User: The target is the MHD2 domain of human BAI1-associated protein 3: DEAVAPLMKYLDEKLALLNASLVKGNLSRVLEALWELLLQAILQALGANRDVSADFYSRFHFTLEALVSFFHAEGQGLPLESLRDGSYKRLKEELRLHKCSTRECIEQF

The starting antibody Fv, numbered sequentially along each chain, is: VH: QITLKESGPTLVKPTQTLTLTCTVSGFSLTDYSVNWIRQPPGKALEWLGVIYVNGGKSYNAAFMSRLTITKDNSKNQVVLTMNNMDPVDTATYYCARALGGLRPYVFGYWGQGTLVTVSS VL: DIQMTQSPSSLSASVGDRVTITCKASQDIDDYLAWYQQKPGKAPKLLIYDADIRYTGVPDRFSGSGYGTDFTFTISSLQPEDIATYFCQQYFDEQVTFGQGTKLEIK

The predicted pose of the binder on its target:
């Protein structure tokens, strides 16, 4: 949660600079590379933090959708199908494995 | 309260251009995108296109050659224009807003719809 | 385009019955699937999104499940007001598509 907030701020600042500096075709290629690098960094961080709660995985799912929305940029960025393929599928599967923990942790009654 | 309402002609002759207006209330077009979806009688829903907050557009490939979506943020209006109407375009036309930015194509808010009949 | 195929096209059931409708996508769409209810002359109503999340105000008897290509919508105990046509919808890509619908009737 707090681990990804500085990353989101950094990306927002750097992508604004890149968007202002690049022609559109080159921006798409930069975005694709950044997306893959971001996903690999996230996969590595998850591997290093195996002792995490179901609450963390639930909030992380929200963060992933926010990142997808950011890179999609209302049709000005990467296509949804590109963002949701490859390494993203691996992340979704990892989060899915912890989904039953979320349901079990549905706030107690 | 979030509302959307479609208005425009209900009868159009073949080859004519259809223009429909979606008037929204309870949210701003500077904050949310609006989609157009239609439903031929007895058939499945067909997504037509979207106009985004930034004014960008995405259209269903099957209709993109004759479809235009525009908006006026200050009037809370989104306009669908569809050229060269044919009887197969007879359908109920809806405008819809998604739940929010994280689920831009999950449609929780729909207009009542307007039936457009295309015939001689 | 991603094709969404529902089965059955229609079914008839008694009040209190468990009703199951399926939706199959022509390619993997993860969990990017919604279910809608539509009564004659009315706009669709959203019931389920992200395959298994119930929309606000939707009764507990409605549920969804699935991941990938095969999805299931369930009404655990059919009520008279549930007579409607039900549609699935994918939003994995920007070319949004809907299933052809399942007409549900009460015996």
């Amino acid at each position: 949660d707090e681990a990804v907030a500085p990353l989101m701020k950094y990306l927002d600042e750097k992508l604004a600079l890149l968007n202002a500096s690049l022609v559109k075709g080159n921006l798409s290629r930069v975005l694709e590379a950044l997306w893959e690098l971001l996903l690999q960094a996230i996969l590595q961080a998850l591997g290093a933090n195996r002792d995490v709660s179901a609450d963390f995985y639930s909030r992380f799912h929200f963060t992933l959708e926010a990142l997808v929305s950011f890179f999609h940029a209302e049709g000005q960025g990467l296509p949804l199908e590109s963002l949701r393929d490859g390494s993203y599928k691996r992340l979704k599967e990892e989060l899915r494995l912890h989904k039953c923990s979320t349901r079990e942790c549905i706030e107690q009654f | 309260q979030i509302t959307l309402k479609e208005s425009g002609p209900t009868l159009v002759k073949p080859t004519q251009t259809l223009t429909l207006t979606c008037t929204v209330s309870g949210f701003s077009l500077t904050d949310y995108s609006v989609n157009w979806i239609r439903q031929p009688p007895g058939k499945a829903l067909e997504w037509l296109g979207v106009i985004y907050v930034n004014g960008g557009k995405s259209y269903n490939a099957a209709f993109m050659s004759r479809l235009t979506i525009t908006k006026d943020n200050s009037k809370n209006q989104v306009v669908l224009t569809m050229n060269n109407m044919d009887p197969v375009d007879t359908a109920t036309y809806y405008c819809a807003r998604a739940l929010g930015g994280l689920r831009p194509y999950v449609f929780g808010y729909w207009g009542q719809g307007t039936l457009v009949t295309v015939s001689s | 385009d991603i094709q969404m195929t529902q089965s059955p096209s229609s079914l008839s059931a008694s009040v209190g019955d468990r009703v199951t409708i399926t939706c199959k996508a022509s390619q993997d769409i993860d969990d990017y699937l919604a279910w809608y209810q539509q009564k004659p002359g009315k706009a669709p109503k959203l019931l389920i999104y992200d395959a298994d999340i119930r929309y606000t105000g939707v009764p507990d008897r409605f549920s969804g499940s699935g991941y990938g290509t095969d999805f299931t919508f369930t009404i655990s105990s059919l009520q008279p007001e549930d007579i409607a046509t039900y549609f699935c919808q994918q939003y994995f890509d920007e070319q949004v598509t809907f299933g052809q619908g399942t007409k549900l009737e009460i015996k």

All structures and binding effects here are predicted by computation, not measured.

What does L:F92L do in the light chain?

Advisor: L:F92 rests against the target's E81 and R84, and its backbone hydrogen-bonds to R84. Leucine gives a probable predicted loss, so the start remains the running best. It keeps the R84 contacts but not E81, which may need the ring's reach.

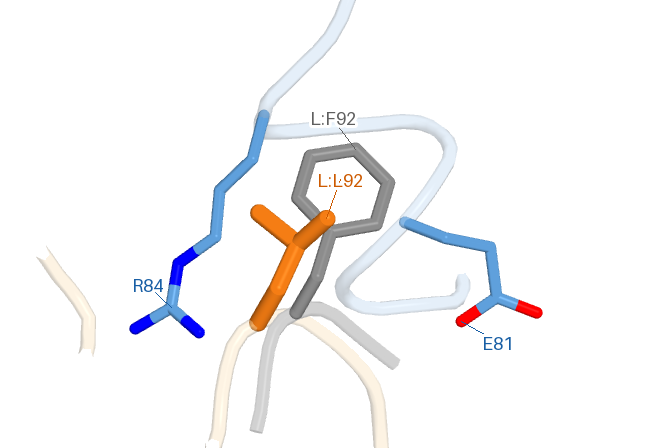
L:F92L beside E81 and R84, with the old side chain gray, the new one orange and target residues blue. Throughout, dashed lines are the polar contacts of just the one model drawn; the text goes by what most predictions agree on, which may be fewer bonds.

User: Keeping chain prefixes for the antibody only, what about L:Y32L?

Advisor: The tyrosine hydrogen-bonds to E65, R84 and Y88 and lies against K92. Computed binding is about level, and the substitution is not kept. Leucine retains only packing with R84, so the contacts do not explain this tolerance.

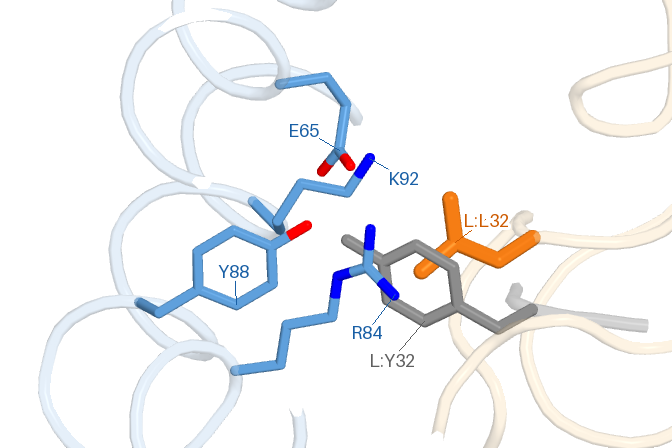
L:Y32L with target E65, R84, Y88 and K92.

User: And H:S33A, in the heavy chain?

Advisor: This serine has no stable contact with the target. Predicted affinity hardly moves, and the running best stands. Alanine makes none either, which probably explains it.

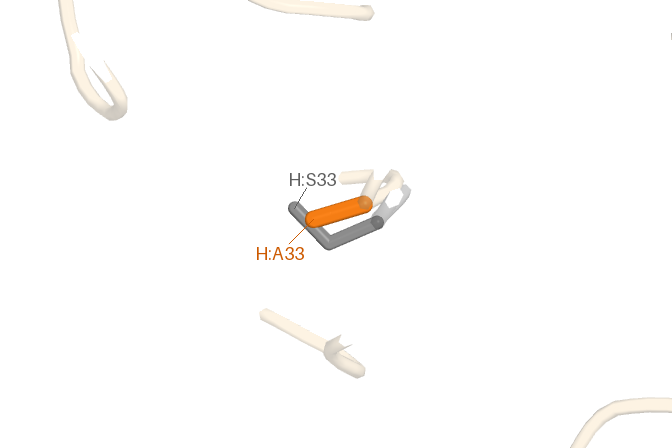
H:S33A, with no target residue near enough to draw.

User: How does H:L102P with L:E94D fare?

Advisor: H:L102 touches F62 and A66, while L:E94 hydrogen-bonds to H72 and leans on L80. The pair gives a slight predicted gain and becomes the running best. Proline sits against E65, and aspartate keeps the H72 bond while adding one to the L80 backbone. The shorter acid may fit better, or proline may stiffen CDR-H3, but their effects cannot be separated.

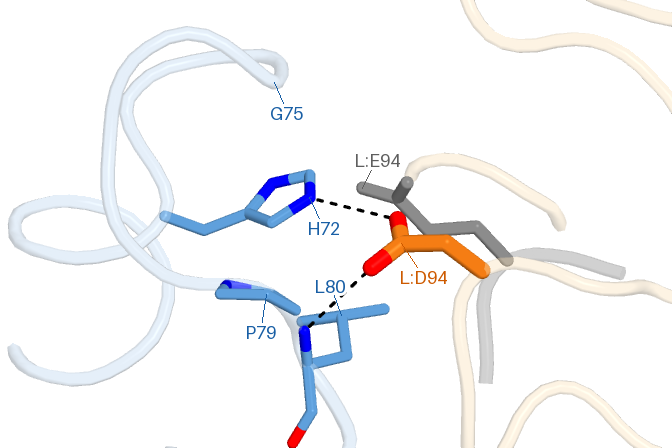
L:E94D with target H72, G75, P79 and L80.

User: What happens with H:Y52M and H:V53N?

Advisor: In CDR-H2, H:Y52 covers H72, E74 and G75, and H:V53 meets E74. Computed binding goes down, so neither is kept. Methionine trades H72 for Q76, and asparagine only grazes E74. Losing the ring against H72 may contribute.

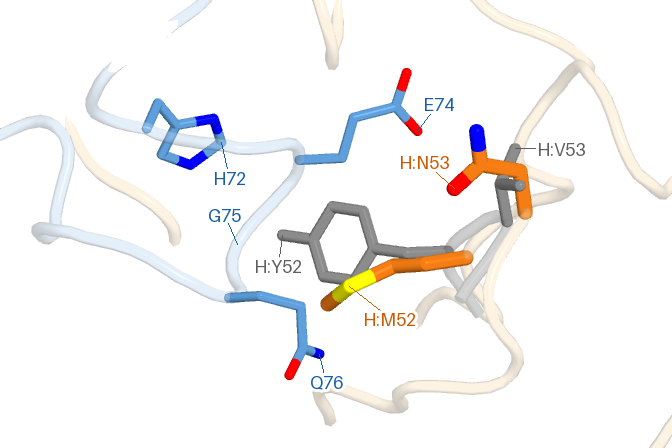
H:Y52M and H:V53N with target H72, E74, G75 and Q76.

User: And H:Y52W alone?

Advisor: This replaces the same tyrosine over H72, E74 and G75. The mutant is a poorer predicted binder and is set aside. Tryptophan still meets H72 and bonds to the E74 backbone, but leaves G75, while light-chain packing against K92 disappears. Its bulk may shift the fit.

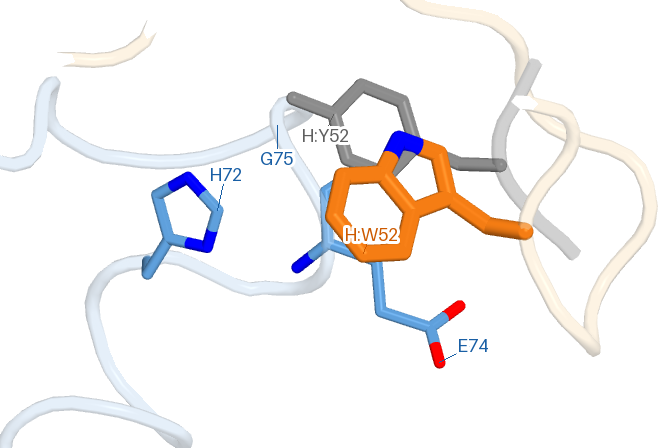
H:Y52W with target H72, E74 and G75.

User: What does L:D28Q change?

Advisor: This CDR-L1 aspartate forms a salt bridge with K89 but sits near the acidic E93. Expected affinity is much the same, and aspartate stays. Glutamine only brushes both, so a lost attraction and a relieved repulsion may cancel.

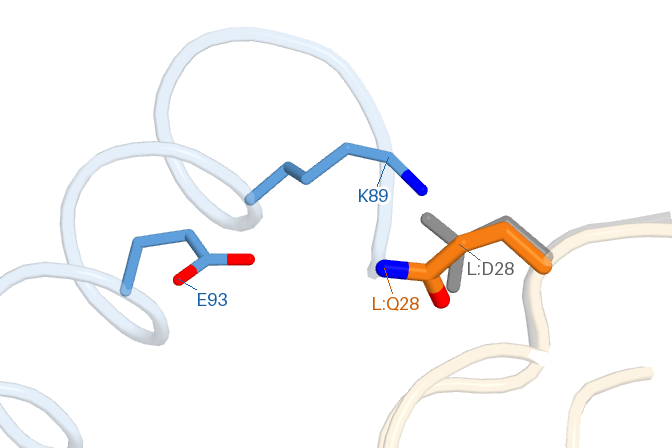
L:D28Q with target K89 and E93.

User: How about L:F92K?

Advisor: The CDR-L3 phenylalanine lies against E81 and R84. Lysine is expected to reduce affinity and is not adopted. Like leucine, it holds R84 but loses E81, suggesting that this packing matters. It also puts a positive charge near K89.

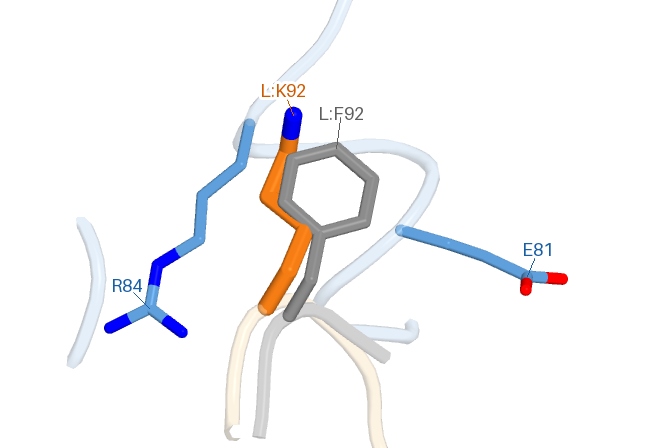
L:F92K with target E81 and R84.

User: What comes of H:G56N?

Advisor: The glycine scarcely reaches Q76. Computed binding goes up slightly, making this the running best. Asparagine hydrogen-bonds to the backbone of E74 and G75 and rests against Q76, so its amide appears to suit the loop's available peptide groups.

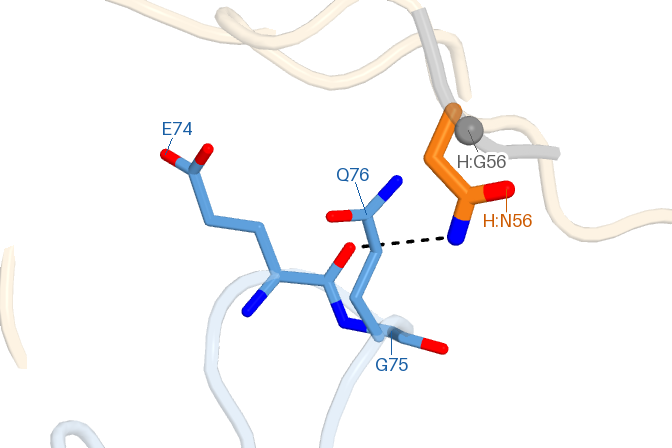
H:G56N with target E74, G75 and Q76.

User: What about H:R103Y, L:D30W and L:Y91L together?

Advisor: H:R103 grazes F62, L:D30 pairs with K89 and touches K92, and the L:Y91 backbone bonds to R84. The result is a predicted loss, leaving the running best unchanged. H:Y103 meets F109, leucine keeps the backbone bond, and tryptophan spreads over R84, D85, Y88 and K89. That packing may not repay the lost salt bridge and the loss of H:N54's hydrogen bonds to E74.

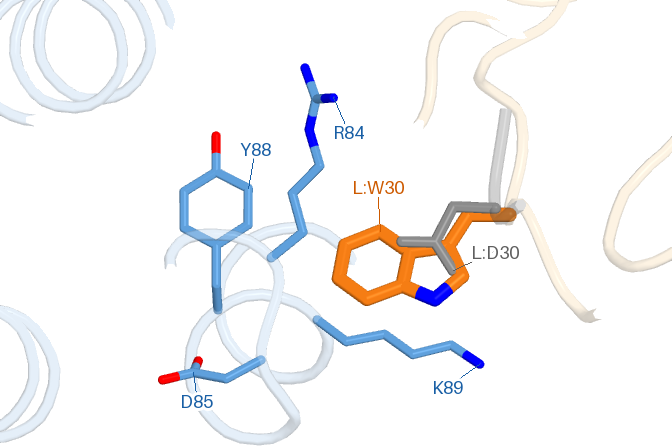
L:D30W with target R84, D85, Y88 and K89, the old binder overlaid on the new pose.

User: And H:K57P with L:Q95S?

Advisor: Neither original residue contacts the target consistently. This is a poorer predicted binder, so both are dropped. The replacements make no steady contact either, but H:Y52 loses H72 and H:N54 loses its bonds to E74. Proline may distort CDR-H2, though the pair does not isolate it.

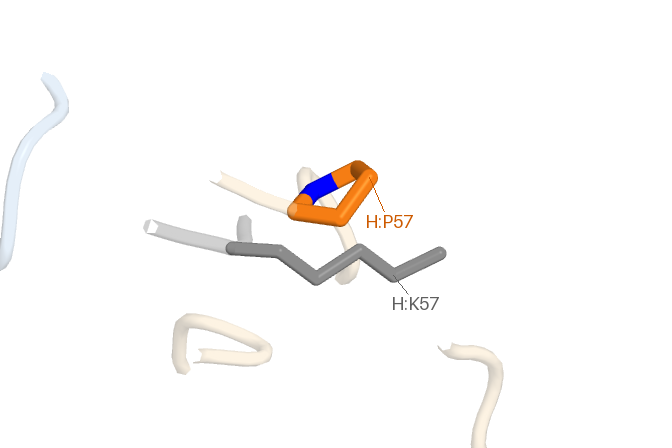
H:K57P, with no target residue close enough to show.

User: What does H:V53G do?

Advisor: In the running best, this valine only skims E74. There is no clear predicted change, and valine stays. Glycine skims E74 too, so the side chain seems to contribute little.

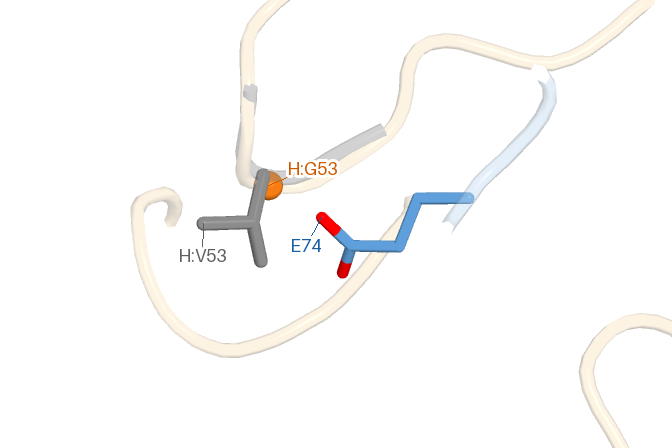
H:V53G with target E74.

User: How do H:R103Y, L:Y91S and L:D93S fare together?

Advisor: H:R103 brushes F62, L:Y91 bonds to R84 through its backbone, and L:D93 presses against the similarly charged E81. The combination is expected to enhance affinity and becomes the running best. H:Y103 has no steady contact here, L:S91 keeps the backbone bond, and L:S93 touches E81 without a charge. Relieved repulsion is a plausible reason, although no single substitution can take the credit.

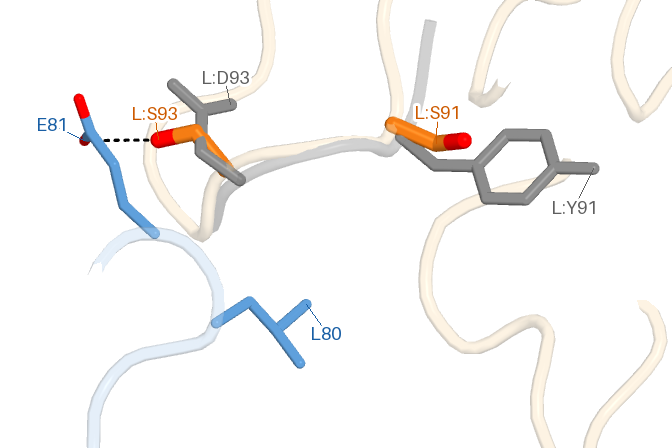
L:D93S and L:Y91S with target L80 and E81.

User: What about H:Y52F with H:Y105F?

Advisor: H:Y52 lies over H72, E74 and G75, and H:Y105 against L80. Computed binding holds roughly steady, and the tyrosines stay. The phenylalanines preserve all of this packing except G75, so the hydroxyls appear dispensable.

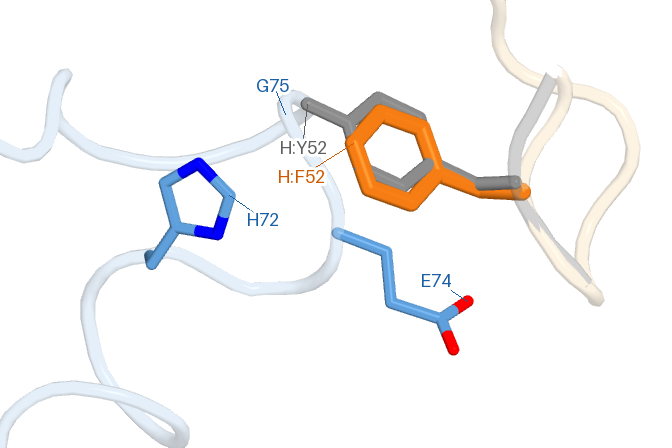
H:Y52F with target H72, E74 and G75.

User: And H:N56H?

Advisor: The asparagine bonds to the E74 and G75 backbone and touches Q76. The mutant is a comparable predicted binder and is not carried forward. Histidine keeps the G75 bond and lies against G75 and Q76, perhaps offsetting the lost E74 bond.

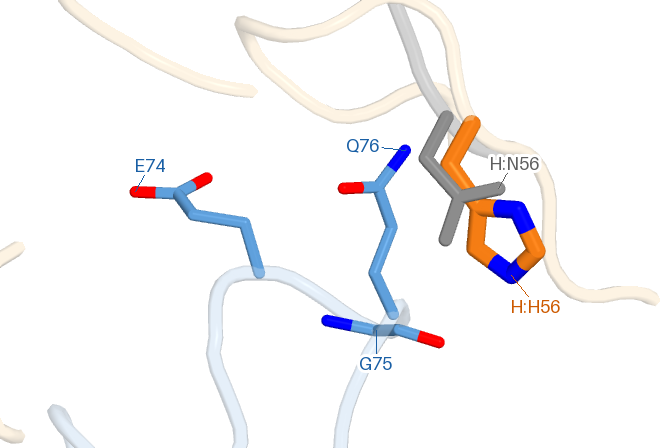
H:N56H with target E74, G75 and Q76.

User: What is the effect of H:G101K?

Advisor: This CDR-H3 glycine makes only faint contact with S69. Lysine brings a predicted gain and joins the running best. Its backbone hydrogen-bonds to S69, while L:D50 gains a bond to H61 and L:Y32 settles against Y88. With no salt bridge from the lysine, the benefit may come from altered loop shape.

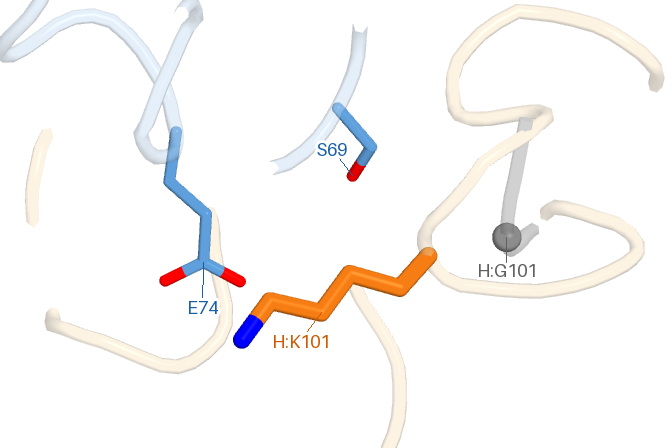
H:G101K with target S69 and E74.

User: How about L:D30E with L:D50K?

Advisor: L:D30 pairs with K89, and L:D50 bonds to H61 near the acidic E65. Computed binding goes down, so both aspartates stay. Glutamate touches Y88 instead of K89. Lysine gains a salt bridge with E65 but loses H61 and approaches the positive K92. These costs probably outweigh the new pairing.

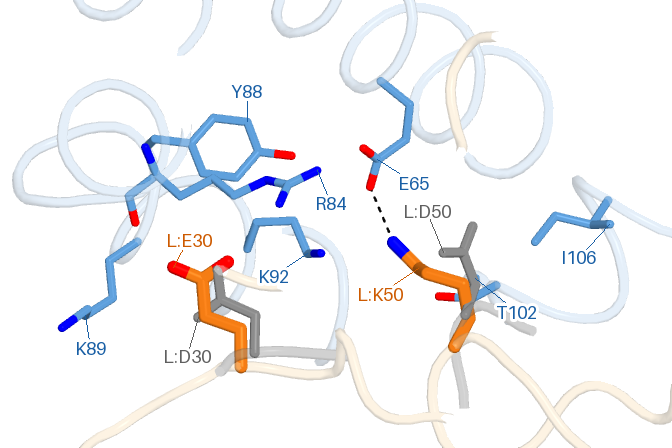
L:D50K and L:D30E with target residues including E65, Y88, K89 and K92.

User: And H:Y105V with L:Q27R?

Advisor: H:Y105 rests on L80, while L:Q27 hardly reaches E81. Predicted affinity is essentially unchanged, and the running best stands. Arginine forms salt bridges with E81 and D85, but valine loses L80 and H:K101 loses its S69 bond, so the changes may balance.

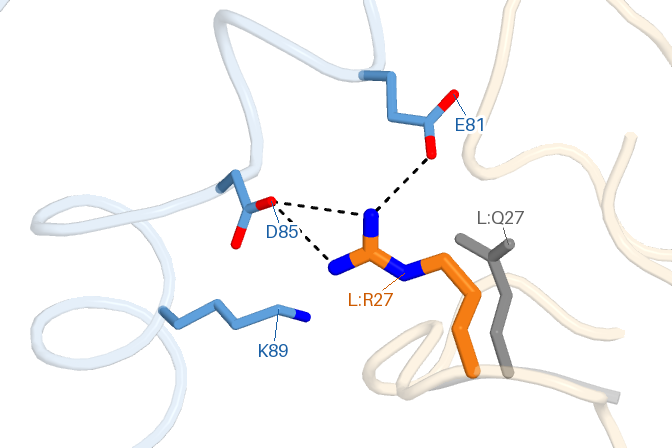
L:Q27R with target E81, D85 and K89.

User: Which design ranks highest overall?

Advisor: It carries H:G56N, H:G101K, H:L102P, H:R103Y, L:Y91S, L:D93S and L:E94D, and is a far better predicted binder than the start, with a confidently modelled interface. Its sequence is: VH: QITLKESGPTLVKPTQTLTLTCTVSGFSLTDYSVNWIRQPPGKALEWLGVIYVNGNKSYNAAFMSRLTITKDNSKNQVVLTMNNMDPVDTATYYCARALGKPYPYVFGYWGQGTLVTVSS VL: DIQMTQSPSSLSASVGDRVTITCKASQDIDDYLAWYQQKPGKAPKLLIYDADIRYTGVPDRFSGSGYGTDFTFTISSLQPEDIATYFCQQSFSDQVTFGQGTKLEIK

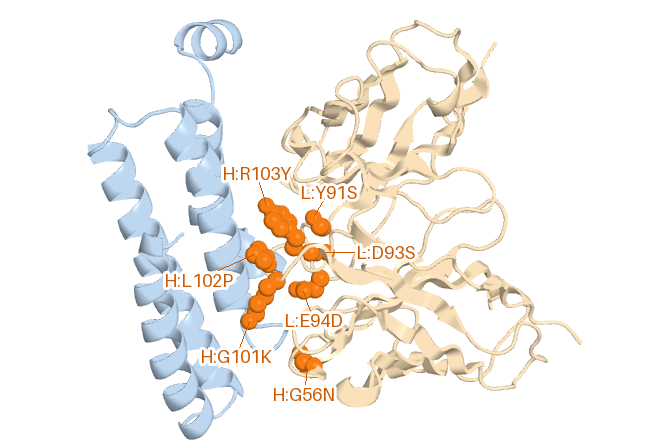
The whole final complex, with the target pale blue, the binder pale orange and side chains that differ from the start as orange spheres.

User: What does this target want from a binder?

Advisor: Along H72 to Q76, the predictions favor a tyrosine or phenylalanine ring at H:52, with hydrogen-bonding neighbors: H:N54, and asparagine or histidine at H:56. Against the helix from F62 to S69, they favor H:K101, accompanied by H:P102 and H:Y103, both of which pack there in the final model but enter only in combinations.

Around L80 to R84, they favor aromatic L:F92 amid the short polar residues L:S91, L:S93 and L:D94, again supported only as parts of groups. Light-chain aspartates L:D28, L:D30, L:D31 and L:D52 complement the basic K89, K92 and K99, although L:28 tolerates glutamine. Even the well-connected L:Y32 can give way to leucine, so contacts alone do not show what is essential.

The predictions disfavor tryptophan at H:52, lysine and probably leucine at L:92, and combinations that remove the H:52 ring, put proline at H:57 or break the salt bridge between L:D30 and K89.